Designing an antibody against a bacterial four helix bundle protein

The surface covered by this antibody was almost entirely helical. It belonged to a bacterial four helix bundle protein, possibly one domain of a longer chain, and brought together a stretch near the beginning of the sequence with another near the end. Charged side chains dominated it, with a few aromatic and aliphatic ones among them.

Target sequence: MRTEKSIVYKKAFDFSVRIVNLHKYLSDEKREYTLGKQVLRSGTSIGANIREGLEGQSRKDFVAKLSIALKEAAETEYWLELLNATEILEERIAKSLLTDVKEIIEILNSIIKTTRNSVDSK

Starting antibody Fv, with heavy and light variable domains: VH: EVQLVQSGAEVKKPGESLKISCKGSGYSFTSYYIGWVRQMPGKGLEWMGYIYPYNSETRYSEKFKVQVTISADKSISTAYLQWSSLKASDTAMYYCARAKKTLYDPSAFDVWGQGTLVTVSS VL: DIVMTQTPLSLSVTPGQPASISCRSSQSVRFSSRYNLLHWYLQKPGQSPQLLIYEASNRFSGVPDRFSGSGSGTDFTLKISRVEAEDVGVYYCMQSRQEPLTFGQGTKVEIK

Every structure and outcome here came from prediction, and no affinity was measured. Antibody residues are marked heavy or light and numbered sequentially along each chain, without a standard antibody scheme. A script chose the substitutions, making each mutant from the best design so far, the incumbent, against which it was then judged.

The first mutant carried light p.Ser96Trp in CDR-L3, where the serine only grazed target Arg92. It came out behind in the prediction. The new residue made a backbone hydrogen bond with that arginine, but heavy Tyr52 lost its hydrogen bond to target Asp100. Accommodating the large ring may have shifted the antibody's seating.

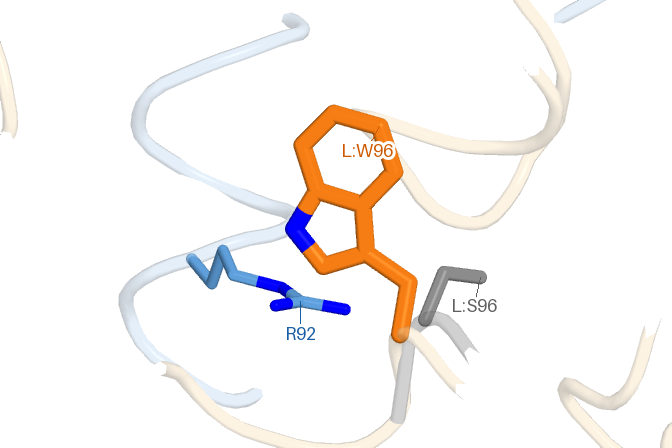
Light p.Ser96Trp beside target Arg92, with the old side chain in gray, the new one in orange and target residues in blue. These views use one predicted model apiece and draw its polar contacts as dashes; some don't hold up in repeat predictions, and the text doesn't count them.

Heavy p.Tyr54Arg replaced a CDR-H2 tyrosine that lay against target Glu103 and Glu106 and hydrogen bonded to the latter. The substitution was predicted to destabilize the complex. Arginine formed a salt bridge with target Glu103, but left Glu106 and approached the target's positively charged Lys11. Heavy Ser28, Thr30 and Tyr52 also lost hydrogen bonds, so the new charge pair probably cost more than it supplied.

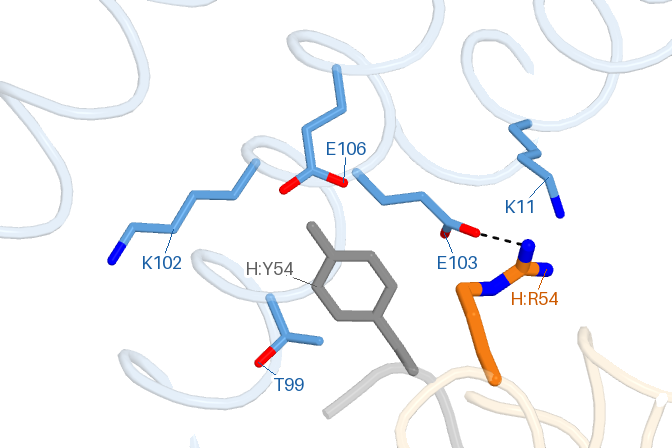
Heavy p.Tyr54Arg among target Lys11, Glu103 and Glu106.

In CDR-H1, heavy p.Thr30Asn changed a residue that hydrogen bonded to target Glu103. The prediction was essentially unchanged, and the threonine stayed. Asparagine scarcely reached the glutamate, suggesting that this hydrogen bond mattered little by itself.

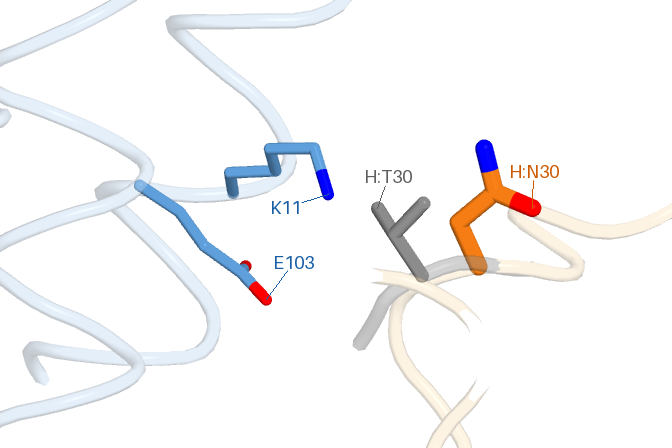
Heavy p.Thr30Asn near target Lys11 and Glu103.

Heavy p.Leu103Arg altered the CDR-H3 leucine that nestled against target Asn21, Leu22 and Tyr25. This mutant was expected to be a weaker binder. Of those target residues, arginine kept only Asn21, and hydrogen bonds from heavy Ser28, Thr30 and Tyr52 disappeared. A charged side chain was likely a poor cover for this largely nonpolar patch.

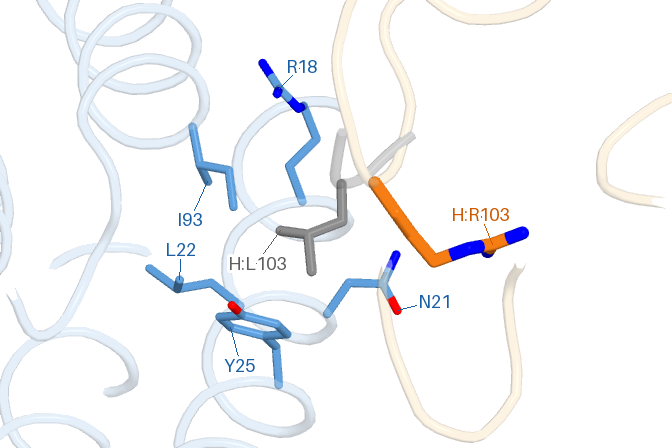
Heavy p.Leu103Arg with target Arg18, Asn21, Leu22, Tyr25 and Ile93.

Light p.Ser32Ile enlarged a CDR-L1 serine that rested against target Tyr25 and Glu29. It was computed to be strongly unfavorable. Isoleucine touched the same residues, and heavy Leu103 even gained contact with target Ile93, so the contacts did not explain the drop. The branched side chain may have been too large for the space.

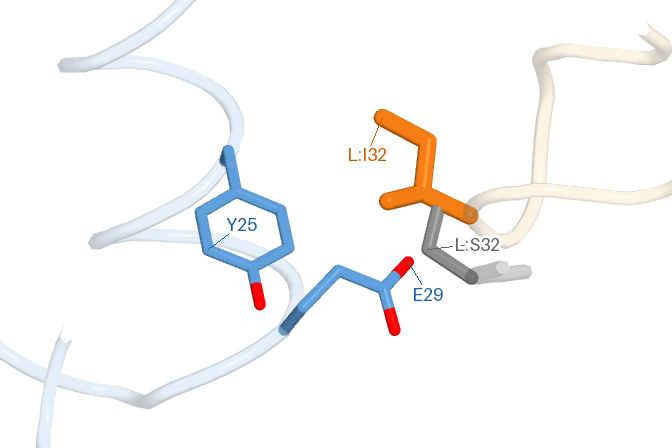
Light p.Ser32Ile beside target Tyr25 and Glu29.

Heavy p.Thr102Ser removed a methyl group from a CDR-H3 residue that made a backbone hydrogen bond with target Arg18. The mutant came out ahead in the prediction and became the incumbent. Serine kept that bond, while neighboring heavy Lys101 stopped pressing against the same arginine. Easing contact between positive side chains might have helped, but that contact had also vanished with heavy p.Thr30Asn, to no benefit, so the cause remained unclear.

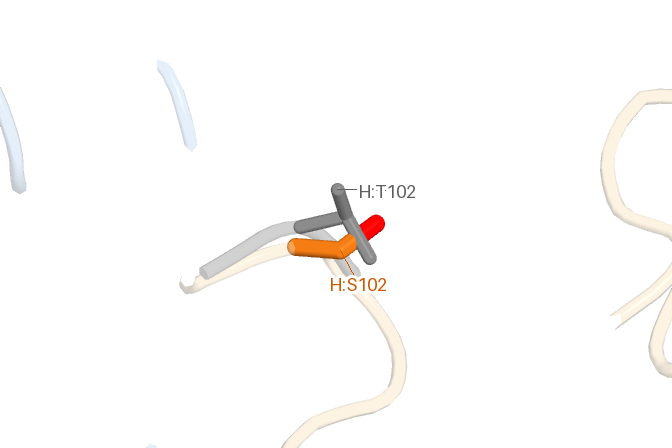
Heavy p.Thr102Ser, with no target residue near enough to be drawn.

Heavy p.Tyr104Phe took the hydroxyl from a CDR-H3 tyrosine that leaned on target Arg92 and Ile93 and hydrogen bonded to the arginine. It was computed to be neutral and was not kept. Phenylalanine preserved the packing without that bond, and heavy Leu103 gained a backbone hydrogen bond with target Arg18. The ring appeared to matter more than its hydroxyl.

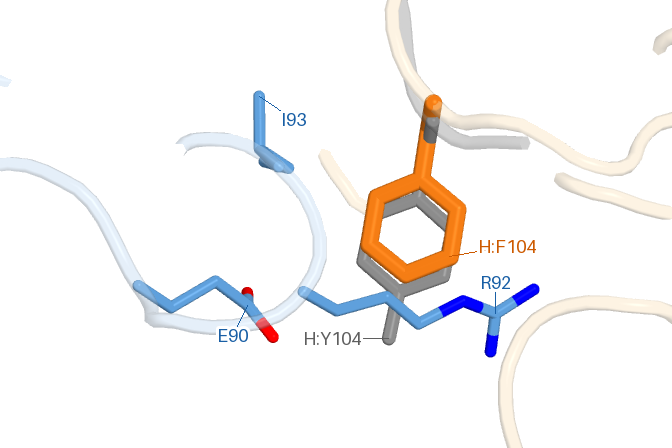
Heavy p.Tyr104Phe with target Glu90, Arg92 and Ile93.

Next along the loop, heavy p.Asp105Pro replaced an aspartate that, in the incumbent, made a salt bridge with target Arg18, a backbone hydrogen bond with target Arg92 and a hydrogen bond with target Ser96. The substitution was predicted to stabilize the complex and was carried forward alongside heavy p.Thr102Ser. Proline simply sat against target Ser96. Because its ring restricts the backbone, it may have held CDR-H3 in a suitable shape. Aspartate is also costly to remove from water, which could have offset the value of its polar contacts.

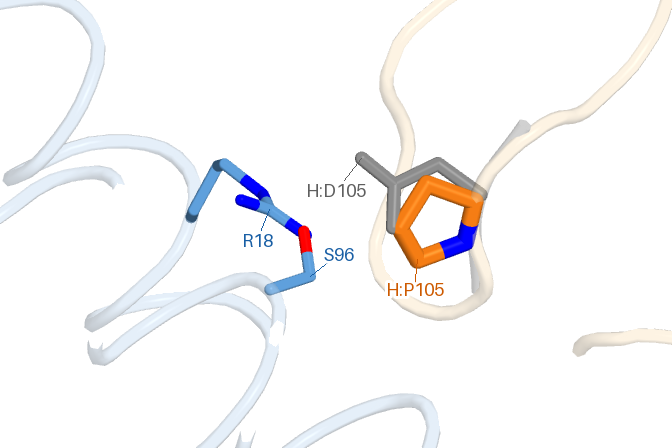
Heavy p.Asp105Pro near target Arg18 and Ser96.

Heavy p.Tyr54Lys revisited the CDR-H2 tyrosine, which now lay on target Thr99 and Glu103 and still hydrogen bonded to target Glu106. The result was computed to be unfavorable. Lysine retained the packing and formed salt bridges with target Asp100 and Glu103. Like arginine, however, it lost the bond to target Glu106, approached target Lys11 and cost heavy Ser28 and Thr30 their hydrogen bonds. These penalties apparently outweighed the gains, which included new contacts from heavy Asn55 and Lys101.

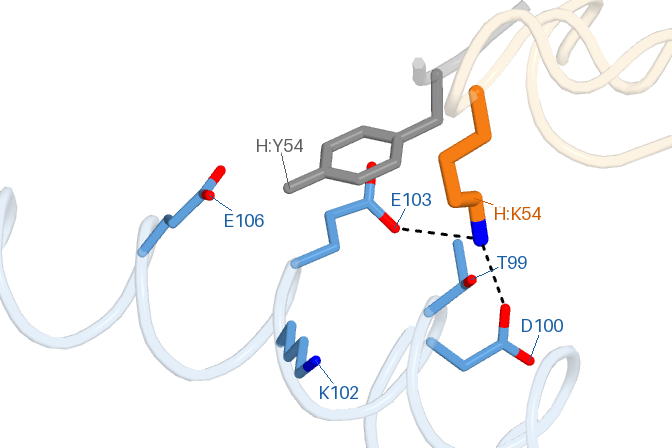
Heavy p.Tyr54Lys among target Thr99, Asp100, Glu103 and Glu106.

Heavy p.Tyr104Phe was then tried with the proline next door. In this setting the tyrosine hydrogen bonded to target Glu90 while resting on target Arg92 and Ile93. The mutant came out about level in the prediction, leaving the incumbent in place. Phenylalanine again kept the packing, so the hydroxyl seemed dispensable with either partner.

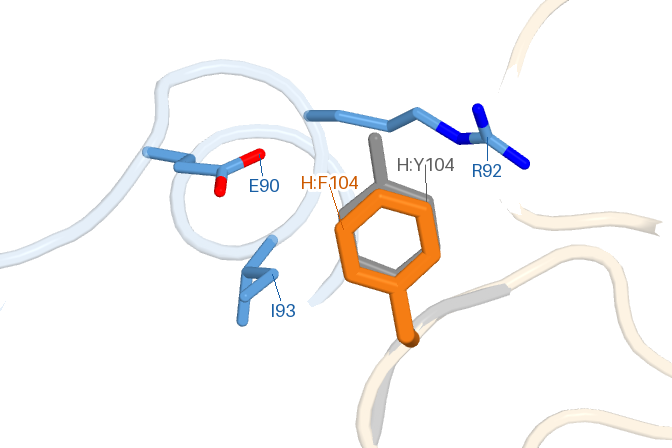
Heavy p.Tyr104Phe shown against target Glu90, Arg92 and Ile93.

Light p.Ser32Asn put a polar amide in place of the serine touching target Tyr25 and Glu29. This mutant was expected to be a much weaker binder. Asparagine had the same neighbors, and heavy Glu57 added packing against target Lys95, neither of which accounted for the loss. Since polar asparagine fared as isoleucine had, size looked a likelier problem than polarity.

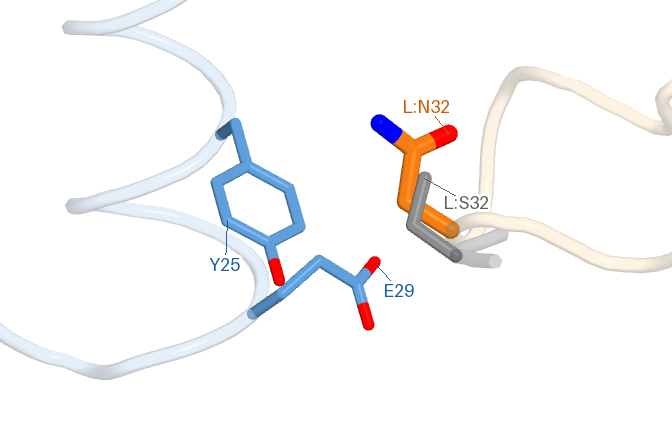
Light p.Ser32Asn next to target Tyr25 and Glu29.

Light p.Ser32Val exchanged the same serine, still against target Tyr25 and Glu29, for a short branched side chain. It came out behind in the prediction, by a smaller margin than isoleucine or asparagine had. Valine kept the local contacts, while heavy Leu103 slipped away from target Asn21. A milder penalty for a shorter replacement was consistent with a cramped site.

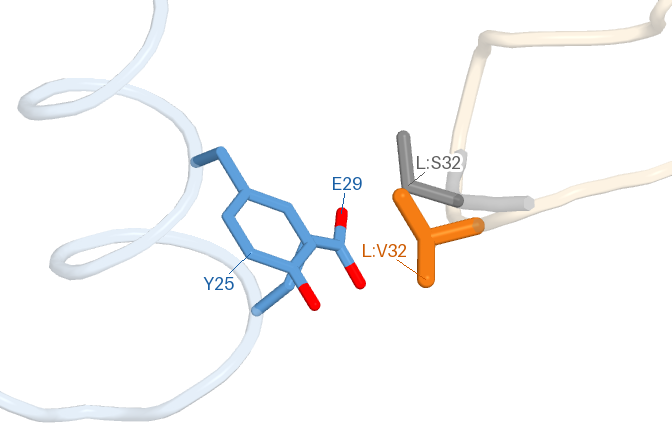
Light p.Ser32Val with target Tyr25 and Glu29.

Heavy p.Leu103Trp placed a broad aromatic ring where leucine covered target Asn21, Leu22 and Tyr25. It was predicted to destabilize the complex severely. Tryptophan touched all of these and reached target Ile93 too, but heavy Ser28 and Thr30 lost their hydrogen bonds to the target. The extra bulk may have acted as a wedge, gaining local contact while displacing CDR-H1.

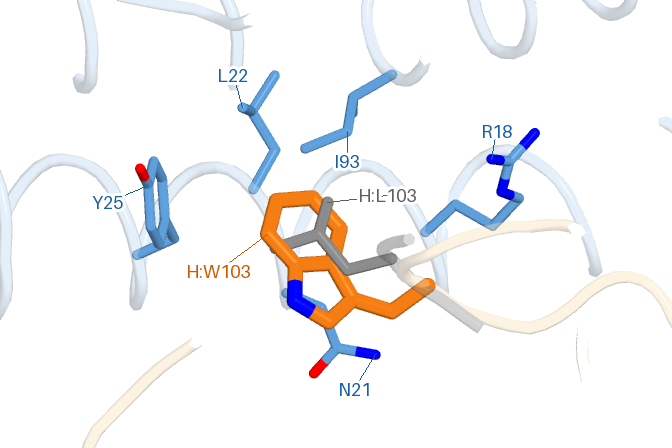
Heavy p.Leu103Trp among target Asn21, Leu22, Tyr25 and Ile93.

Heavy p.Tyr54Phe removed just the hydroxyl from the tyrosine that rested on target Thr99 and Glu103 and bonded to target Glu106. The substitution was computed to be unfavorable. Phenylalanine lay against all these residues but could not make the hydrogen bond, and heavy Thr30 lost its bond to target Lys11. Every replacement tried here had given up the bond to target Glu106, suggesting that this hydroxyl was useful.

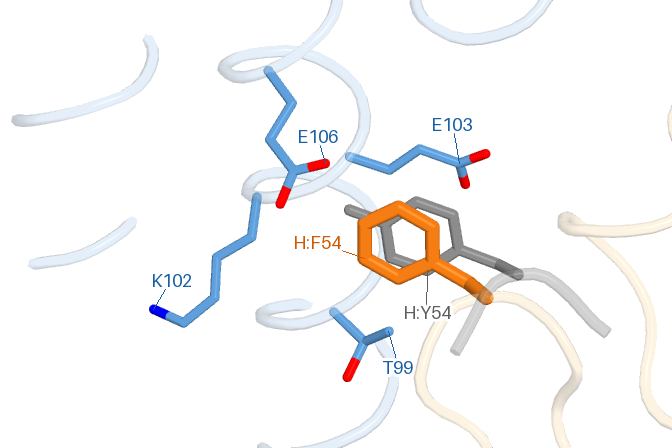
Heavy p.Tyr54Phe near target Thr99, Glu103 and Glu106.

Heavy p.Tyr104His introduced a smaller, more polar ring where tyrosine bonded to target Glu90 and covered target Arg92 and Ile93. The mutant was expected to be a weaker binder. Histidine retained only the arginine contact, and heavy Ser28, Thr30 and Tyr52 lost hydrogen bonds. Because phenylalanine had been tolerated, losing nonpolar contact with target Ile93 was a more plausible cause than losing the hydroxyl.

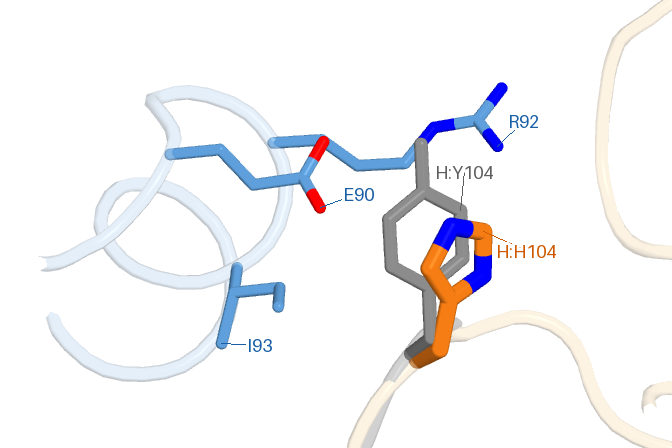
Heavy p.Tyr104His beside target Glu90, Arg92 and Ile93.

In CDR-L1, light p.Arg34Leu removed an arginine that formed a salt bridge with target Asp28. The prediction hardly moved, and the arginine was retained. Leucine found no consistent partner on the target. The bridge probably contributed little, as often happens when water competes for charged groups.

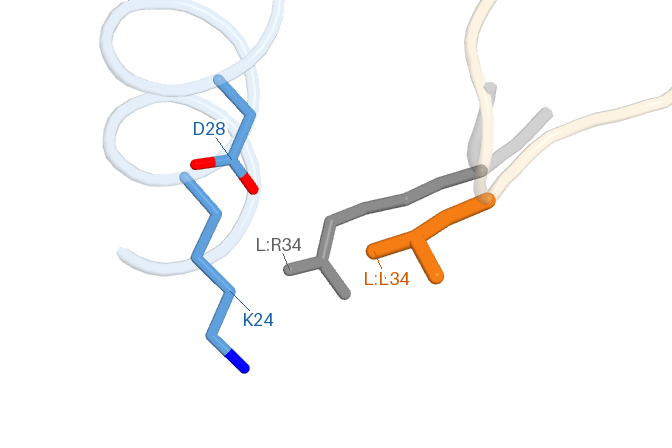
Light p.Arg34Leu near target Lys24 and Asp28.

Heavy p.Ser31Trp replaced a small CDR-H1 residue that hydrogen bonded to target Lys11. It was computed to be favorable, and the mutant became the incumbent. Tryptophan spread across target Lys11, Asp14, Asp100, Glu103 and Ile104 and hydrogen bonded to target Asp14, although heavy Thr30 lost its bond to the lysine. The ring likely filled space that serine had left open between the two helical stretches, with an acidic partner available for its NH group.

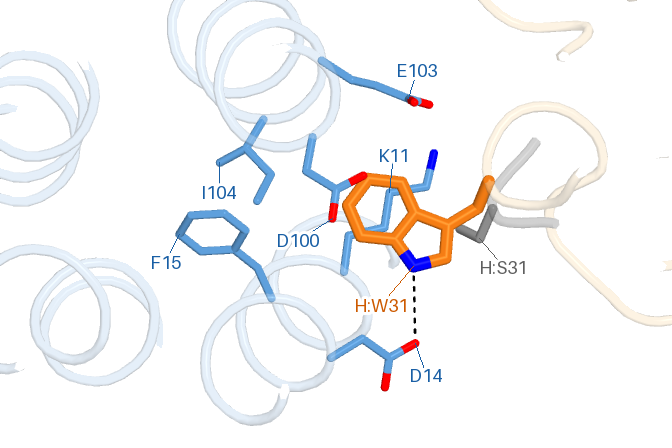
Heavy p.Ser31Trp among target Lys11, Asp14, Phe15, Asp100, Glu103 and Ile104.

The best design overall was heavy p.Ser31Trp + p.Thr102Ser + p.Asp105Pro, with the light chain unchanged. It came out far ahead of the starting antibody in the prediction, and its interface was modelled with confidence.

Final sequences: VH: EVQLVQSGAEVKKPGESLKISCKGSGYSFTWYYIGWVRQMPGKGLEWMGYIYPYNSETRYSEKFKVQVTISADKSISTAYLQWSSLKASDTAMYYCARAKKSLYPPSAFDVWGQGTLVTVSS VL: DIVMTQTPLSLSVTPGQPASISCRSSQSVRFSSRYNLLHWYLQKPGQSPQLLIYEASNRFSGVPDRFSGSGSGTDFTLKISRVEAEDVGVYYCMQSRQEPLTFGQGTKVEIK

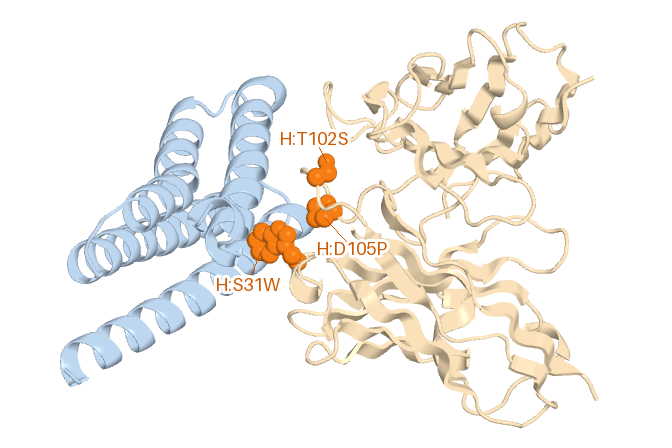
The whole final complex, with the target in pale blue, the antibody in pale orange and the side chains of heavy p.Ser31Trp + p.Thr102Ser + p.Asp105Pro as orange spheres.

Against this target, the predictions favored bulk only in particular places. Heavy position 31 benefited from a tryptophan spanning target Asp14 and Ile104, while heavy position 54 preferred a tyrosine whose hydroxyl could reach target Glu106. In CDR-H3, they favored a medium-sized nonpolar leucine at heavy 103 over target Leu22 and Tyr25, and either tyrosine or phenylalanine at heavy 104 over target Arg92 and Ile93. Serine at heavy 102 and proline at heavy 105 were preferred on either side, possibly for their effect on loop shape. Light position 32 did best as a small serine.

The predictions argued against enlarging light Ser32, putting tryptophan at heavy 103 or light 96, using histidine at heavy 104, or adding positive charge at heavy 54 or 103. Salt bridges were a poor guide despite the charged surface: mutants that gained them at heavy 54 fell behind, while those that lost them at light 34 and heavy 105 drew level and moved ahead, respectively. What the predictions appeared to reward most was a side chain whose size and shape fitted its site.